How does a small helical protein grip a surface that is part grease and part charge? Our target, an NAD(P)-dependent oxidoreductase from Nocardioides, offers aromatic and aliphatic side chains bordered by arginines and aspartates. A binder must cover the former without stranding the latter away from water.

Target sequence: MRIGLLGATGGSGSALLSLALEAGHEVAVVARRPEAVTTTHPRLAVVAGDATDAAALAAGLEGTDVVVDLVGVSGLLAARRGTDVYSRSASALIEAAPAAGFRRVVLVTSGGVVDQPGDGWFYTHVLKRHFLEPTYRDMRLAESRLRESSLEWTFVRPGYLTGDRQRTDYRVAIDRPLDDDGSLSRWSLAHAILHRALPDDAAGHALAVAT

Starting binder, 70 residues: MEPYEEIIREILRLLREVFPDISEEEVEEVLEEFKEGYEKMKEMGFTEEEIKEDLENVIKFLRRLLAQKQ

The two are predicted to dock like this:
């Protein structure tokens, strides 16, 4: 298939780019700094653009079957300050979709957008509230906008992104949180997107993913 | 002195390491929320051991974040 990819220069995005090309997919990347995408491949197109700019997305994602949105803040300090990038990117995709022709979006957010049983009380009601909620609020807004749109959406909600192990035995919970806290490598997130989120049976579902 | 106060003190120390830009006003707010949360969990019927374990899981989380900065 032809996969549109936002956030390709991040660790999960670069992993997904490699895995998708190896699997025989075409990939269209929209990146603010296209020169940071060092991969060269006959089935890869890289276009300059901001993920929050609907006109740039309409042009760069033309003819894609599905768009994977991996745009987000980098690092915990940036997450603490909050962001509007998730909701703005979701809105830009919704606006771009008629002209670009894609009907399907996979949005990566976080397990933190809902309360998780394994997080405990103090993490949930004190730590998350003080340090992570501004970003989780934007992620929830992005999900809400996609739910209200005509697009076929899948949400991927990874555990804490850490490590470099290339595991395929991660757990996936459909439309519910996982029972405990968990982590996920960026490579394993990319693998889960390719094998669990992109298939048609994931449309209309939220996938909690962790090892 | 209550054992949970030592755990909260360690949490605040770790918060300063994880978030170097944290203000003392934020630290004080977090401290008060931990104290209020402790009392709320007791009212909800949690045992002292359950509350301590919950607080220790916050320490584990913060230590994981610090390990990632290395």
């Amino acid at each position: 298939m032809r996969i549109g990819l936002l956030g390709a220069t991040g660790g999960s995005g670069s992993a997904l780019l490699s895995l998708a090309l190896e699997a025989g997919h075409e990939v269209a990347v929209v990146a603010r700094r296209p020169e940071a995408v060092t991969t060269t491949h006959p089935r890869l197109a890289v276009v300059a653009g901001d993920a929050t700019d609907a006109a740039a997305l309409a042009a760069g994602l033309e003819g894609t079957d599905v768009v994977v949105d991996l745009v987000g803040v980098s690092g915990l300090l940036a997450a603490r300050r909050g962001t509007d990038v998730y909701s703005r990117s979701a809105s830009a995709l919704i606006e771009a979709a008629p002209a670009a022709g894609f009907r399907r979006v996979v949005l990566v957010t976080s397990g933190g957008v809902v309360d998780q049983p394994g997080d405990g009380w103090f993490y949930t009601h004190v730590l998350k509230r003080h340090f992570l909620e501004p970003t989780y609020r934007d992620m929830r807004l992005a999900e809400s906008r996609l739910r209200e749109s005509s697009l076929e959406w899948t949400f991927v909600r990874p555990g804490y992104l850490t490590g470099d192990r290339q595991r395929t035995d991660y757990r996936v919970a459909i439309d519910r949180p996982l029972d405990d806290d968990g982590s996920l490598s960026r490579w394993s997130l990319a693998h889960a997107i390719l094998h669990r989120a992109l298939p048609d049976d994931a449309a209309g579902h939220a996938l909690a993913v962790a090892t | 002195m209550e054992p949970y106060e030592e755990i909260i003190r360690e949490i605040l120390r770790l918060l300063r390491e994880v978030f170097p830009d944290i203000s003392e006003e934020e630290v004080e707010e977090v401290l008060e929320e931990f104290k209020e949360g402790y009392e709320k969990m007791k009212e909800m019927g949690f045992t002292e051991e359950e509350i301590k374990e919950d607080l220790e899981n916050v320490i584990k989380f913060l230590r994981r974040l610090l390990a990632q900065k290395q």

All structures and binding effects here are predicted by computation, and none is measured. Each variant is compared with the template, the best design so far. Swaps are always in the binder, and residues numbered above 70 belong to the target.

Problem: Binder Asp21 pairs with the target's Arg80, Glu33 hydrogen-bonds to His130, and Asp54 to the backbone of Trp121 and Phe122. Which way does Asp21Tyr+Glu33Asn+Asp54Trp shift predicted affinity?

Solution: Sharply downward. No reliable pose emerges, so the new contacts are unknown. Tryptophan may be too bulky against that backbone, but the swaps cannot be judged separately.

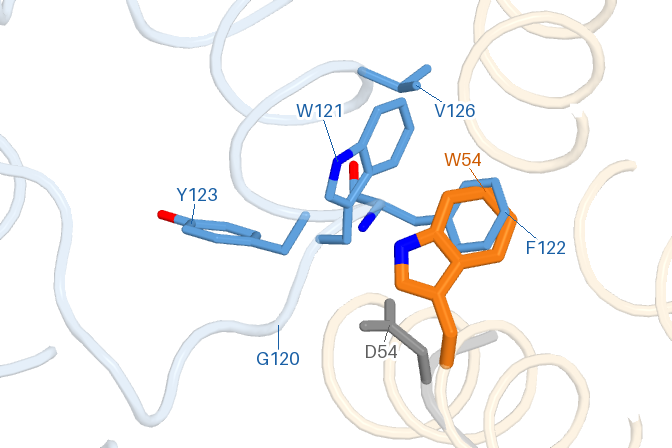
Asp54Trp overlaid on the template's pose near target Trp121 and Phe122, with the old side chain gray, the new one orange and the target blue. The close-ups each come from a single predicted structure, whose polar contacts are dashed; a bond that most other predictions lack is treated as absent in the text.

Problem: Gly37 grazes the target's Trp121 and Phe122, Ile51 rests on Phe122, and Arg64 pairs with Asp181. Does Gly37Trp+Ile51Leu+Arg64Asn make a stronger partner?

Solution: No, a far weaker one is predicted, again without a trustworthy pose. Perhaps an indole cannot fit where glycine sat, though the other swaps may contribute.

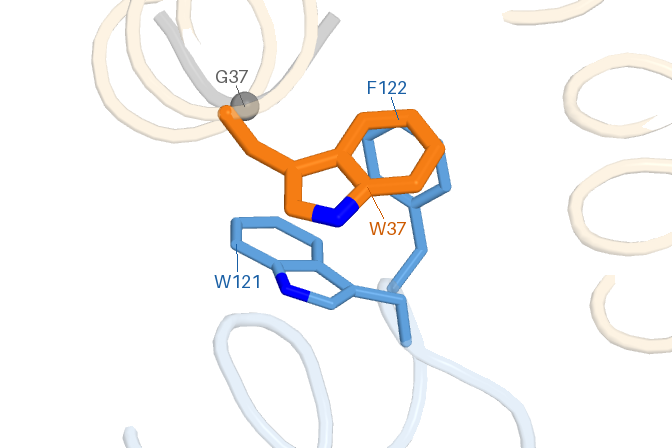
Gly37Trp overlaid on the template's pose beside target Trp121 and Phe122.

Problem: Asp21 pairs with Arg80, Glu29 brushes His130, and Leu55 lies against Phe122. Does Asp21Glu+Glu29His+Leu55Gly enhance binding?

Solution: No, it reduces predicted binding. Glu21 keeps the salt bridge and His29 remains marginal, but Gly55 hardly reaches Phe122. Glycine is the likeliest culprit, since it removes nonpolar surface and tends to loosen helices.

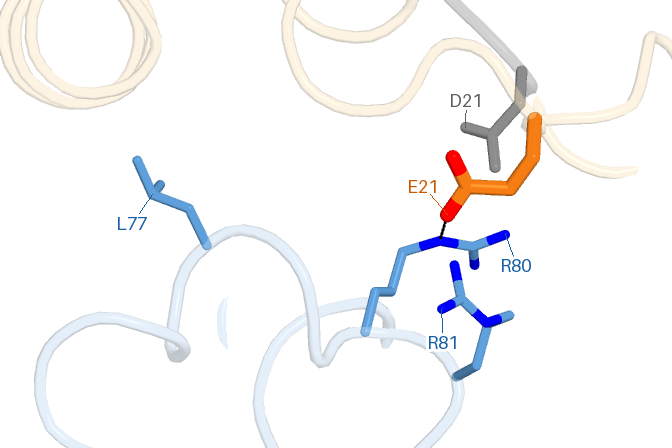
Asp21Glu near target Leu77, Arg80 and Arg81.

Problem: Arg13, in the first helix, has no lasting contact with the target. Is Arg13Glu a downgrade?

Solution: No, the model makes it a lateral move. Glu13 also stays clear, which probably explains why reversing the charge matters so little.

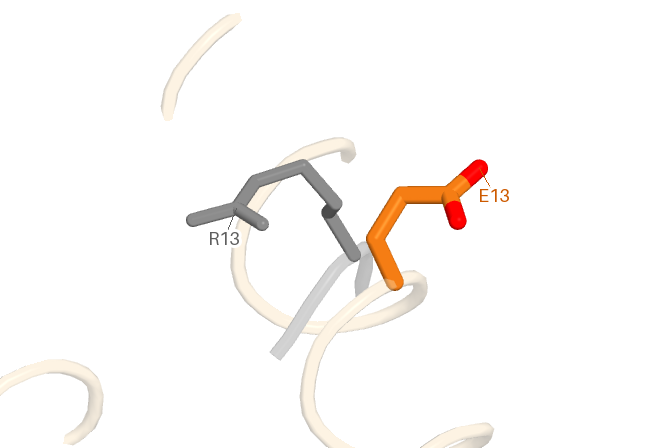
Arg13Glu, with no target residue close enough to show.

Problem: Glu33 touches Val126 and His130, Asp54 sits against Gly120, Trp121 and Phe122, and Leu65 meets Leu76 and Tyr160. What is the net effect of Glu33Arg+Asp54Ser+Leu65Met?

Solution: A net gain in predicted binding, and this variant becomes the template. Arg33 lies against Val126, Met65 reaches Leu77, and binder Glu26 now hydrogen-bonds to His130. Ser54 keeps the backbone hydrogen bonds to Trp121 and Phe122, plausibly without the cost of burying a charge. No single swap can claim the credit.

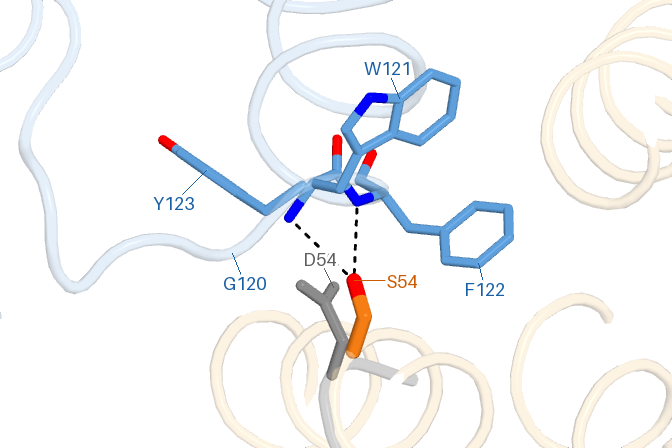
Asp54Ser beside target Gly120, Trp121, Phe122 and Tyr123.

Problem: Phe61, in the third helix, contacts Asp119 and Tyr123. In which direction does Phe61His move affinity?

Solution: Upward, by prediction, so we carry it forward. His61 retains Tyr123, adds contact with Tyr160, and hydrogen-bonds to Asp119 and Tyr160. Binder Lys60 gains a salt bridge to Asp180 as Arg64 loses its own to Asp181. Imidazole seems to suit this polar rim, offering a flat ring along with hydrogen bonds that phenylalanine cannot make.

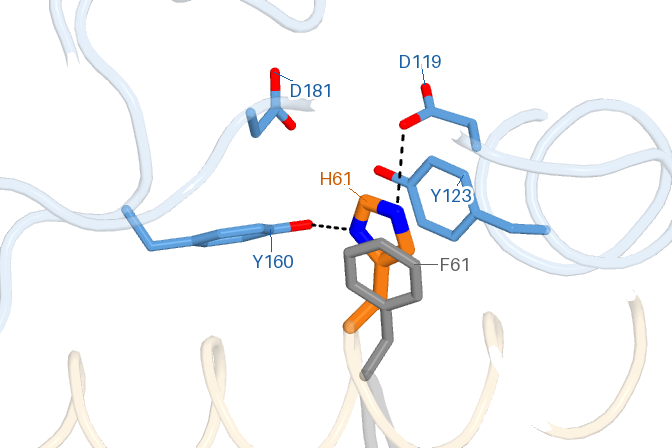
Phe61His among target Asp119, Tyr123, Tyr160 and Asp181.

Problem: Gln68 lies along Tyr160 and Leu161, hydrogen-bonding to the Leu161 backbone and, through its own backbone, to Arg186. Does Gln68Glu give the target a stronger partner?

Solution: No, an equivalent one is expected, and the template stays. Glutamate keeps all these contacts, suggesting that shape and hydrogen bonding count for more here than charge.

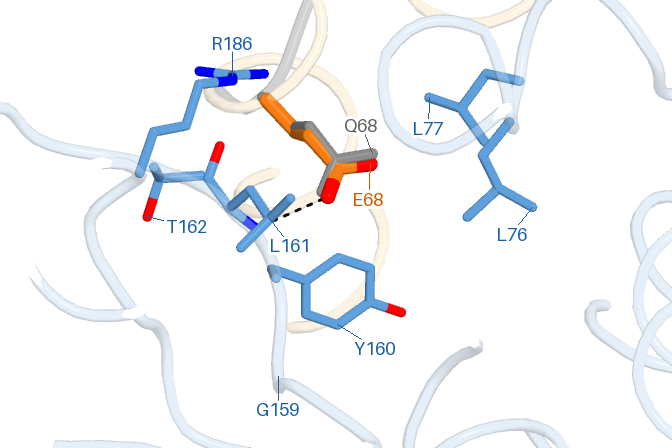
Gln68Glu near target Tyr160, Leu161 and Arg186.

Problem: Lys60 forms a salt bridge with Asp180. Does Lys60Arg enhance binding?

Solution: No, predicted binding is essentially unaltered. Arg60 holds no steady contact, so the bridge apparently contributes little, as is common for ion pairs exposed to water.

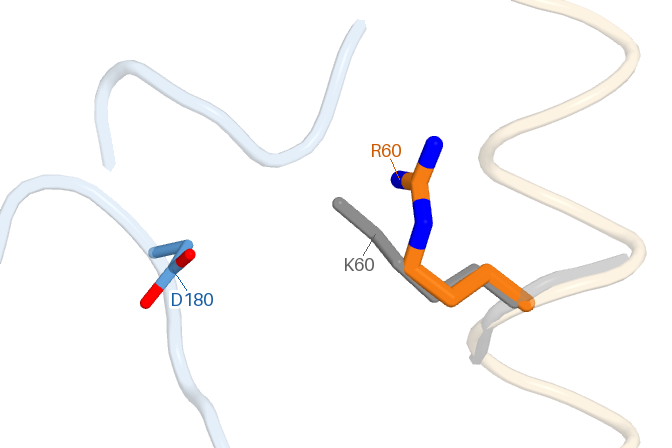
Lys60Arg beside target Asp180.

Problem: In the second helix, Glu26 pairs with Arg80, Phe34 covers Phe122 and Val126, and Met41 touches Trp121 and Phe122. Should Glu26Met+Phe34Tyr+Met41Phe count as a downgrade?

Solution: Yes, a large one in the model. Met26 trades the salt bridge for contact with Phe131. Tyr34 and Phe41 keep the same neighbours, but binder Lys40 and Ser54 lose their holds on Trp121. Extra bulk may disturb the fit around that ring.

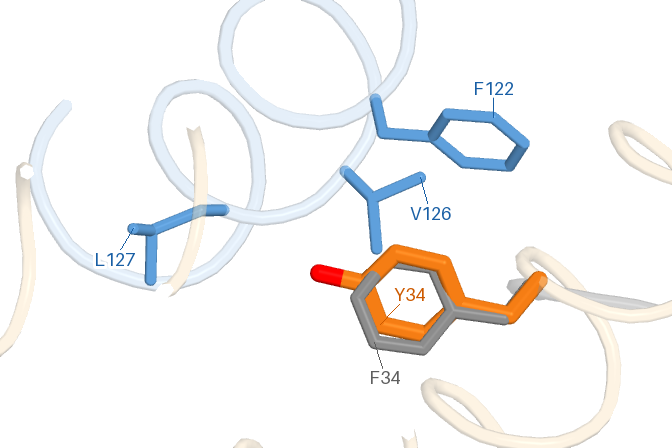
Phe34Tyr near target Phe122, Val126 and Leu127.

Problem: Phe34 sits against Phe122 and Val126. What is the net effect of Phe34Tyr alone?

Solution: A net predicted loss, though smaller than with the triple swap. Tyr34 touches the same residues, so the contacts alone offer no explanation. Its hydroxyl may be poorly accommodated in nonpolar surroundings.

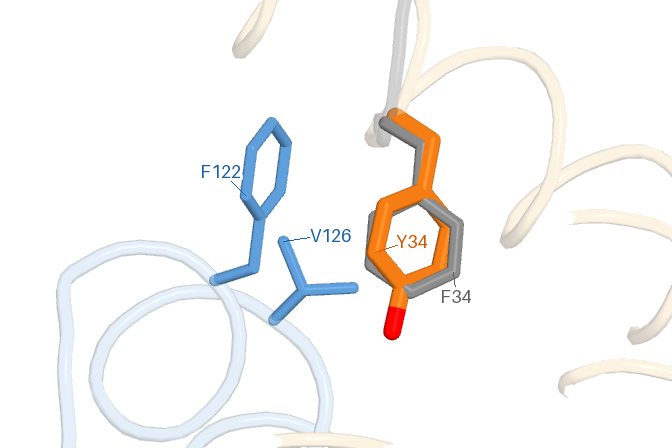
Phe34Tyr against target Phe122 and Val126.

Problem: Phe19 touches Arg80 and Phe131, Asp21 pairs with Arg80, and His61 hydrogen-bonds to Asp119 and Tyr160. Which way does Phe19Tyr+Asp21Glu+His61Phe shift affinity?

Solution: Predicted affinity falls steeply. Tyr19 meets Leu76, Leu77 and Phe131, Glu21 loses Arg80, and Phe61 rests on Tyr123 and Leu127 without hydrogen bonds. Undoing the histidine probably accounts for part of the drop, and the loop swaps may add to it.

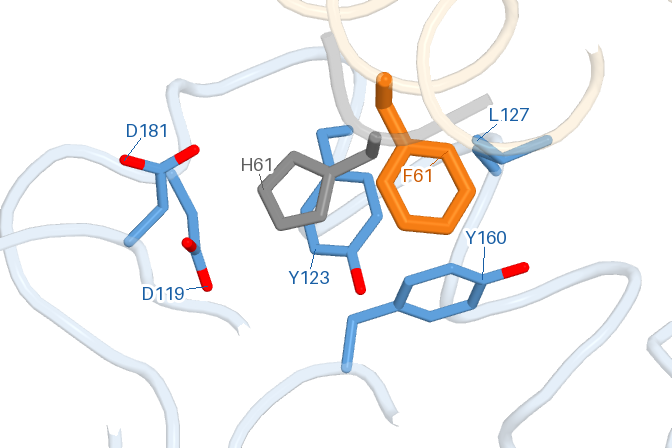
His61Phe among target Asp119, Tyr123, Leu127 and Tyr160.

Problem: Gln68 links to Tyr160, Leu161 and Arg186. Does Gln68Phe make a stronger partner?

Solution: No, a weaker one is predicted. The ring contacts Gly75, Leu76 and Leu161, but the hydrogen bonds at this position vanish, as does the one from binder His61 to Asp119. Nonpolar contact seems a poor substitute, which fits the tolerance for glutamate.

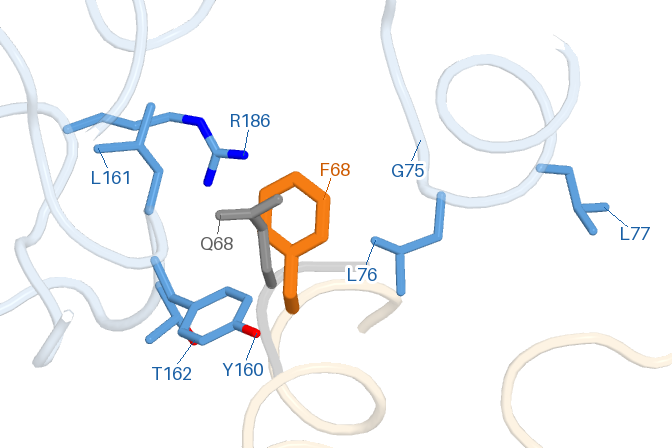
Gln68Phe near target Gly75, Leu76, Leu161 and Arg186.

Problem: Leu15, in the first helix, leans on Phe131. Does Leu15Ile enhance binding?

Solution: Yes, it enhances predicted binding and becomes the template. Ile15 reaches Leu127 as well as Phe131. Binder Val58 also meets Leu127, and Glu26 gains Arg81 and His130, while Arg33 lets go of His125 and Val126. Moving the side chain's branch point apparently improves the fit to this hydrophobic patch.

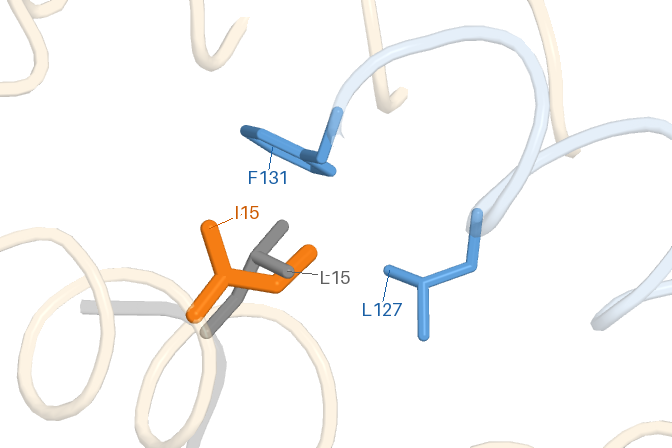
Leu15Ile against target Leu127 and Phe131.

Problem: Ile22 touches Phe131, Leu31 has no stable target contact, and Gln68 binds Tyr160, Leu161 and Arg186. Is Ile22Val+Leu31Lys+Gln68Glu a downgrade?

Solution: Yes, by prediction. Val22 still touches Phe131, Lys31 stays off the target, and Glu68 loses the Arg186 bond. Since Gln68Glu was neutral earlier, suspicion falls on the smaller valine or on lysine unsettling the binder's own core.

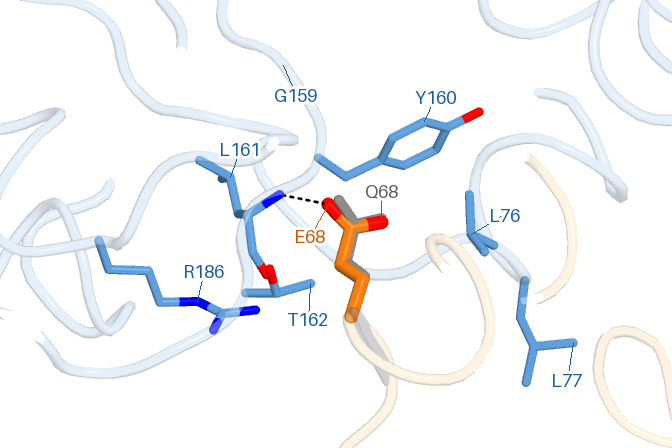
Gln68Glu near target Tyr160, Leu161, Thr162 and Arg186.

Problem: Phe34 still covers Phe122 and Val126. What is the net effect of Phe34Leu?

Solution: A net loss in computed binding. Leucine keeps both neighbours, but binder Val58 parts from Leu127. The smaller, nonplanar side chain probably fills the space less well, so being hydrophobic is not enough.

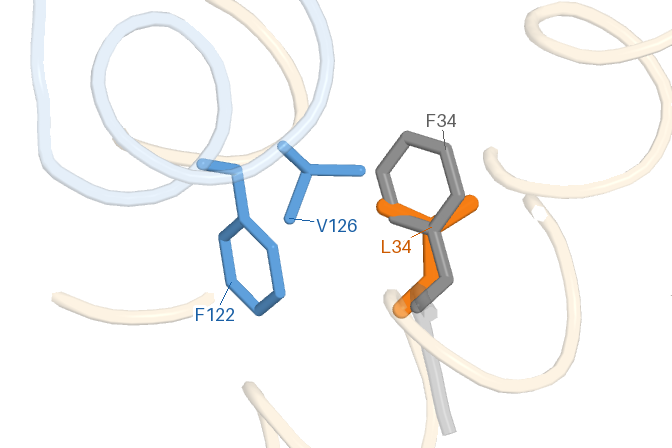
Phe34Leu against target Phe122 and Val126.

Problem: With Ile15 now in place and Phe34 on the same patch, which way does Phe34Tyr shift affinity?

Solution: Downward again in the prediction. Tyr34 retains Phe122 and Val126, while binder Ile51 loses Phe122 and Glu26 loses Arg81. A penalty on both templates strengthens the inference that the hydroxyl is unwelcome.

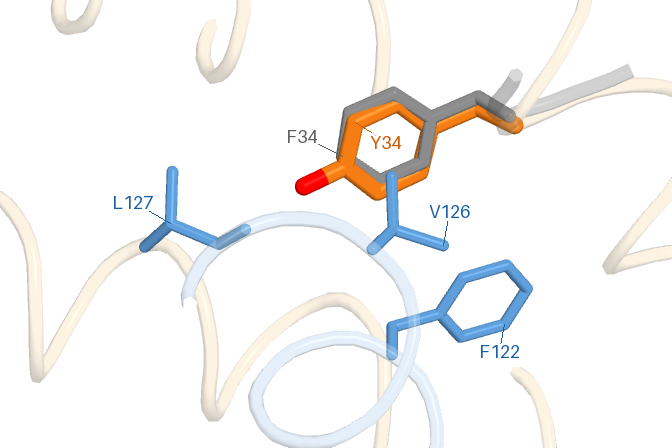
Phe34Tyr beside target Phe122, Val126 and Leu127.

Problem: Ile11, in the first helix, makes no persistent contact with the target. Does Ile11Val yield a stronger partner?

Solution: No, a comparable one is expected, and the template stays. Val11 is likewise out of contact. Binder Val58 loses Leu127 at no evident cost, a warning against reading much into any one contact.

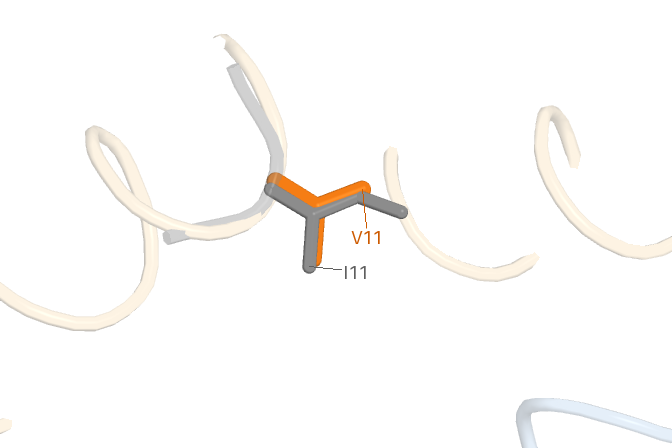
Ile11Val, with no target residue near enough to show.

The best design is therefore Leu15Ile+Glu33Arg+Asp54Ser+Phe61His+Leu65Met. It has a confidently modelled interface and is predicted to bind far better than the start.

Final binder: MEPYEEIIREILRLIREVFPDISEEEVEEVLERFKEGYEKMKEMGFTEEEIKESLENVIKHLRRMLAQKQ

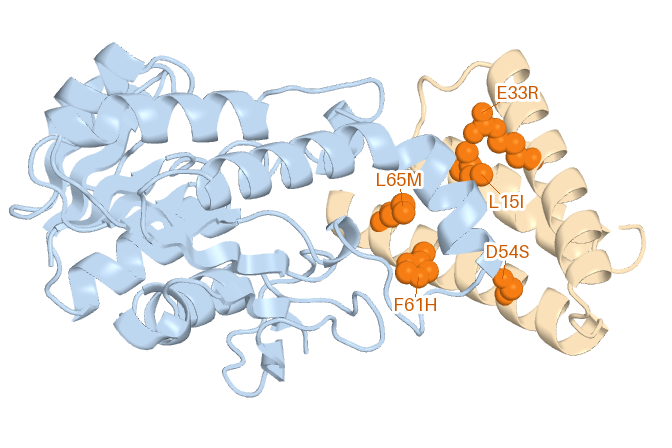
The whole final complex, with the target pale blue, the binder pale orange and side chains changed from the start as orange spheres.

What does this target want? The predictions favor closely fitted nonpolar side chains at the centre. Binder Phe34, Met41, Ile51, Leu55 and Val58 gather around the target's Phe122, while Ile15, Phe19, Ile22 and Val30 cover Phe131. Single swaps support phenylalanine over tyrosine or leucine at 34, and isoleucine over leucine at 15.

At the rim they favor hydrogen bonding: histidine at 61 for Tyr160 and Asp119, and glutamine or glutamate at 68 for the Leu161 backbone. Ser54 against the Trp121 and Phe122 backbone, Arg33 near His130 and Met65 on Leu77 are supported only as a group. Glu26 pairs with Arg80 and Arg81, whereas the salt bridge from position 60 appears dispensable, and positions 11 and 13 tolerate the swaps tried.

The predictions argue against phenylalanine at 61 or 68. More tentatively, because these swaps came with others, they discourage tryptophan at 37 or 54 and glycine at 55.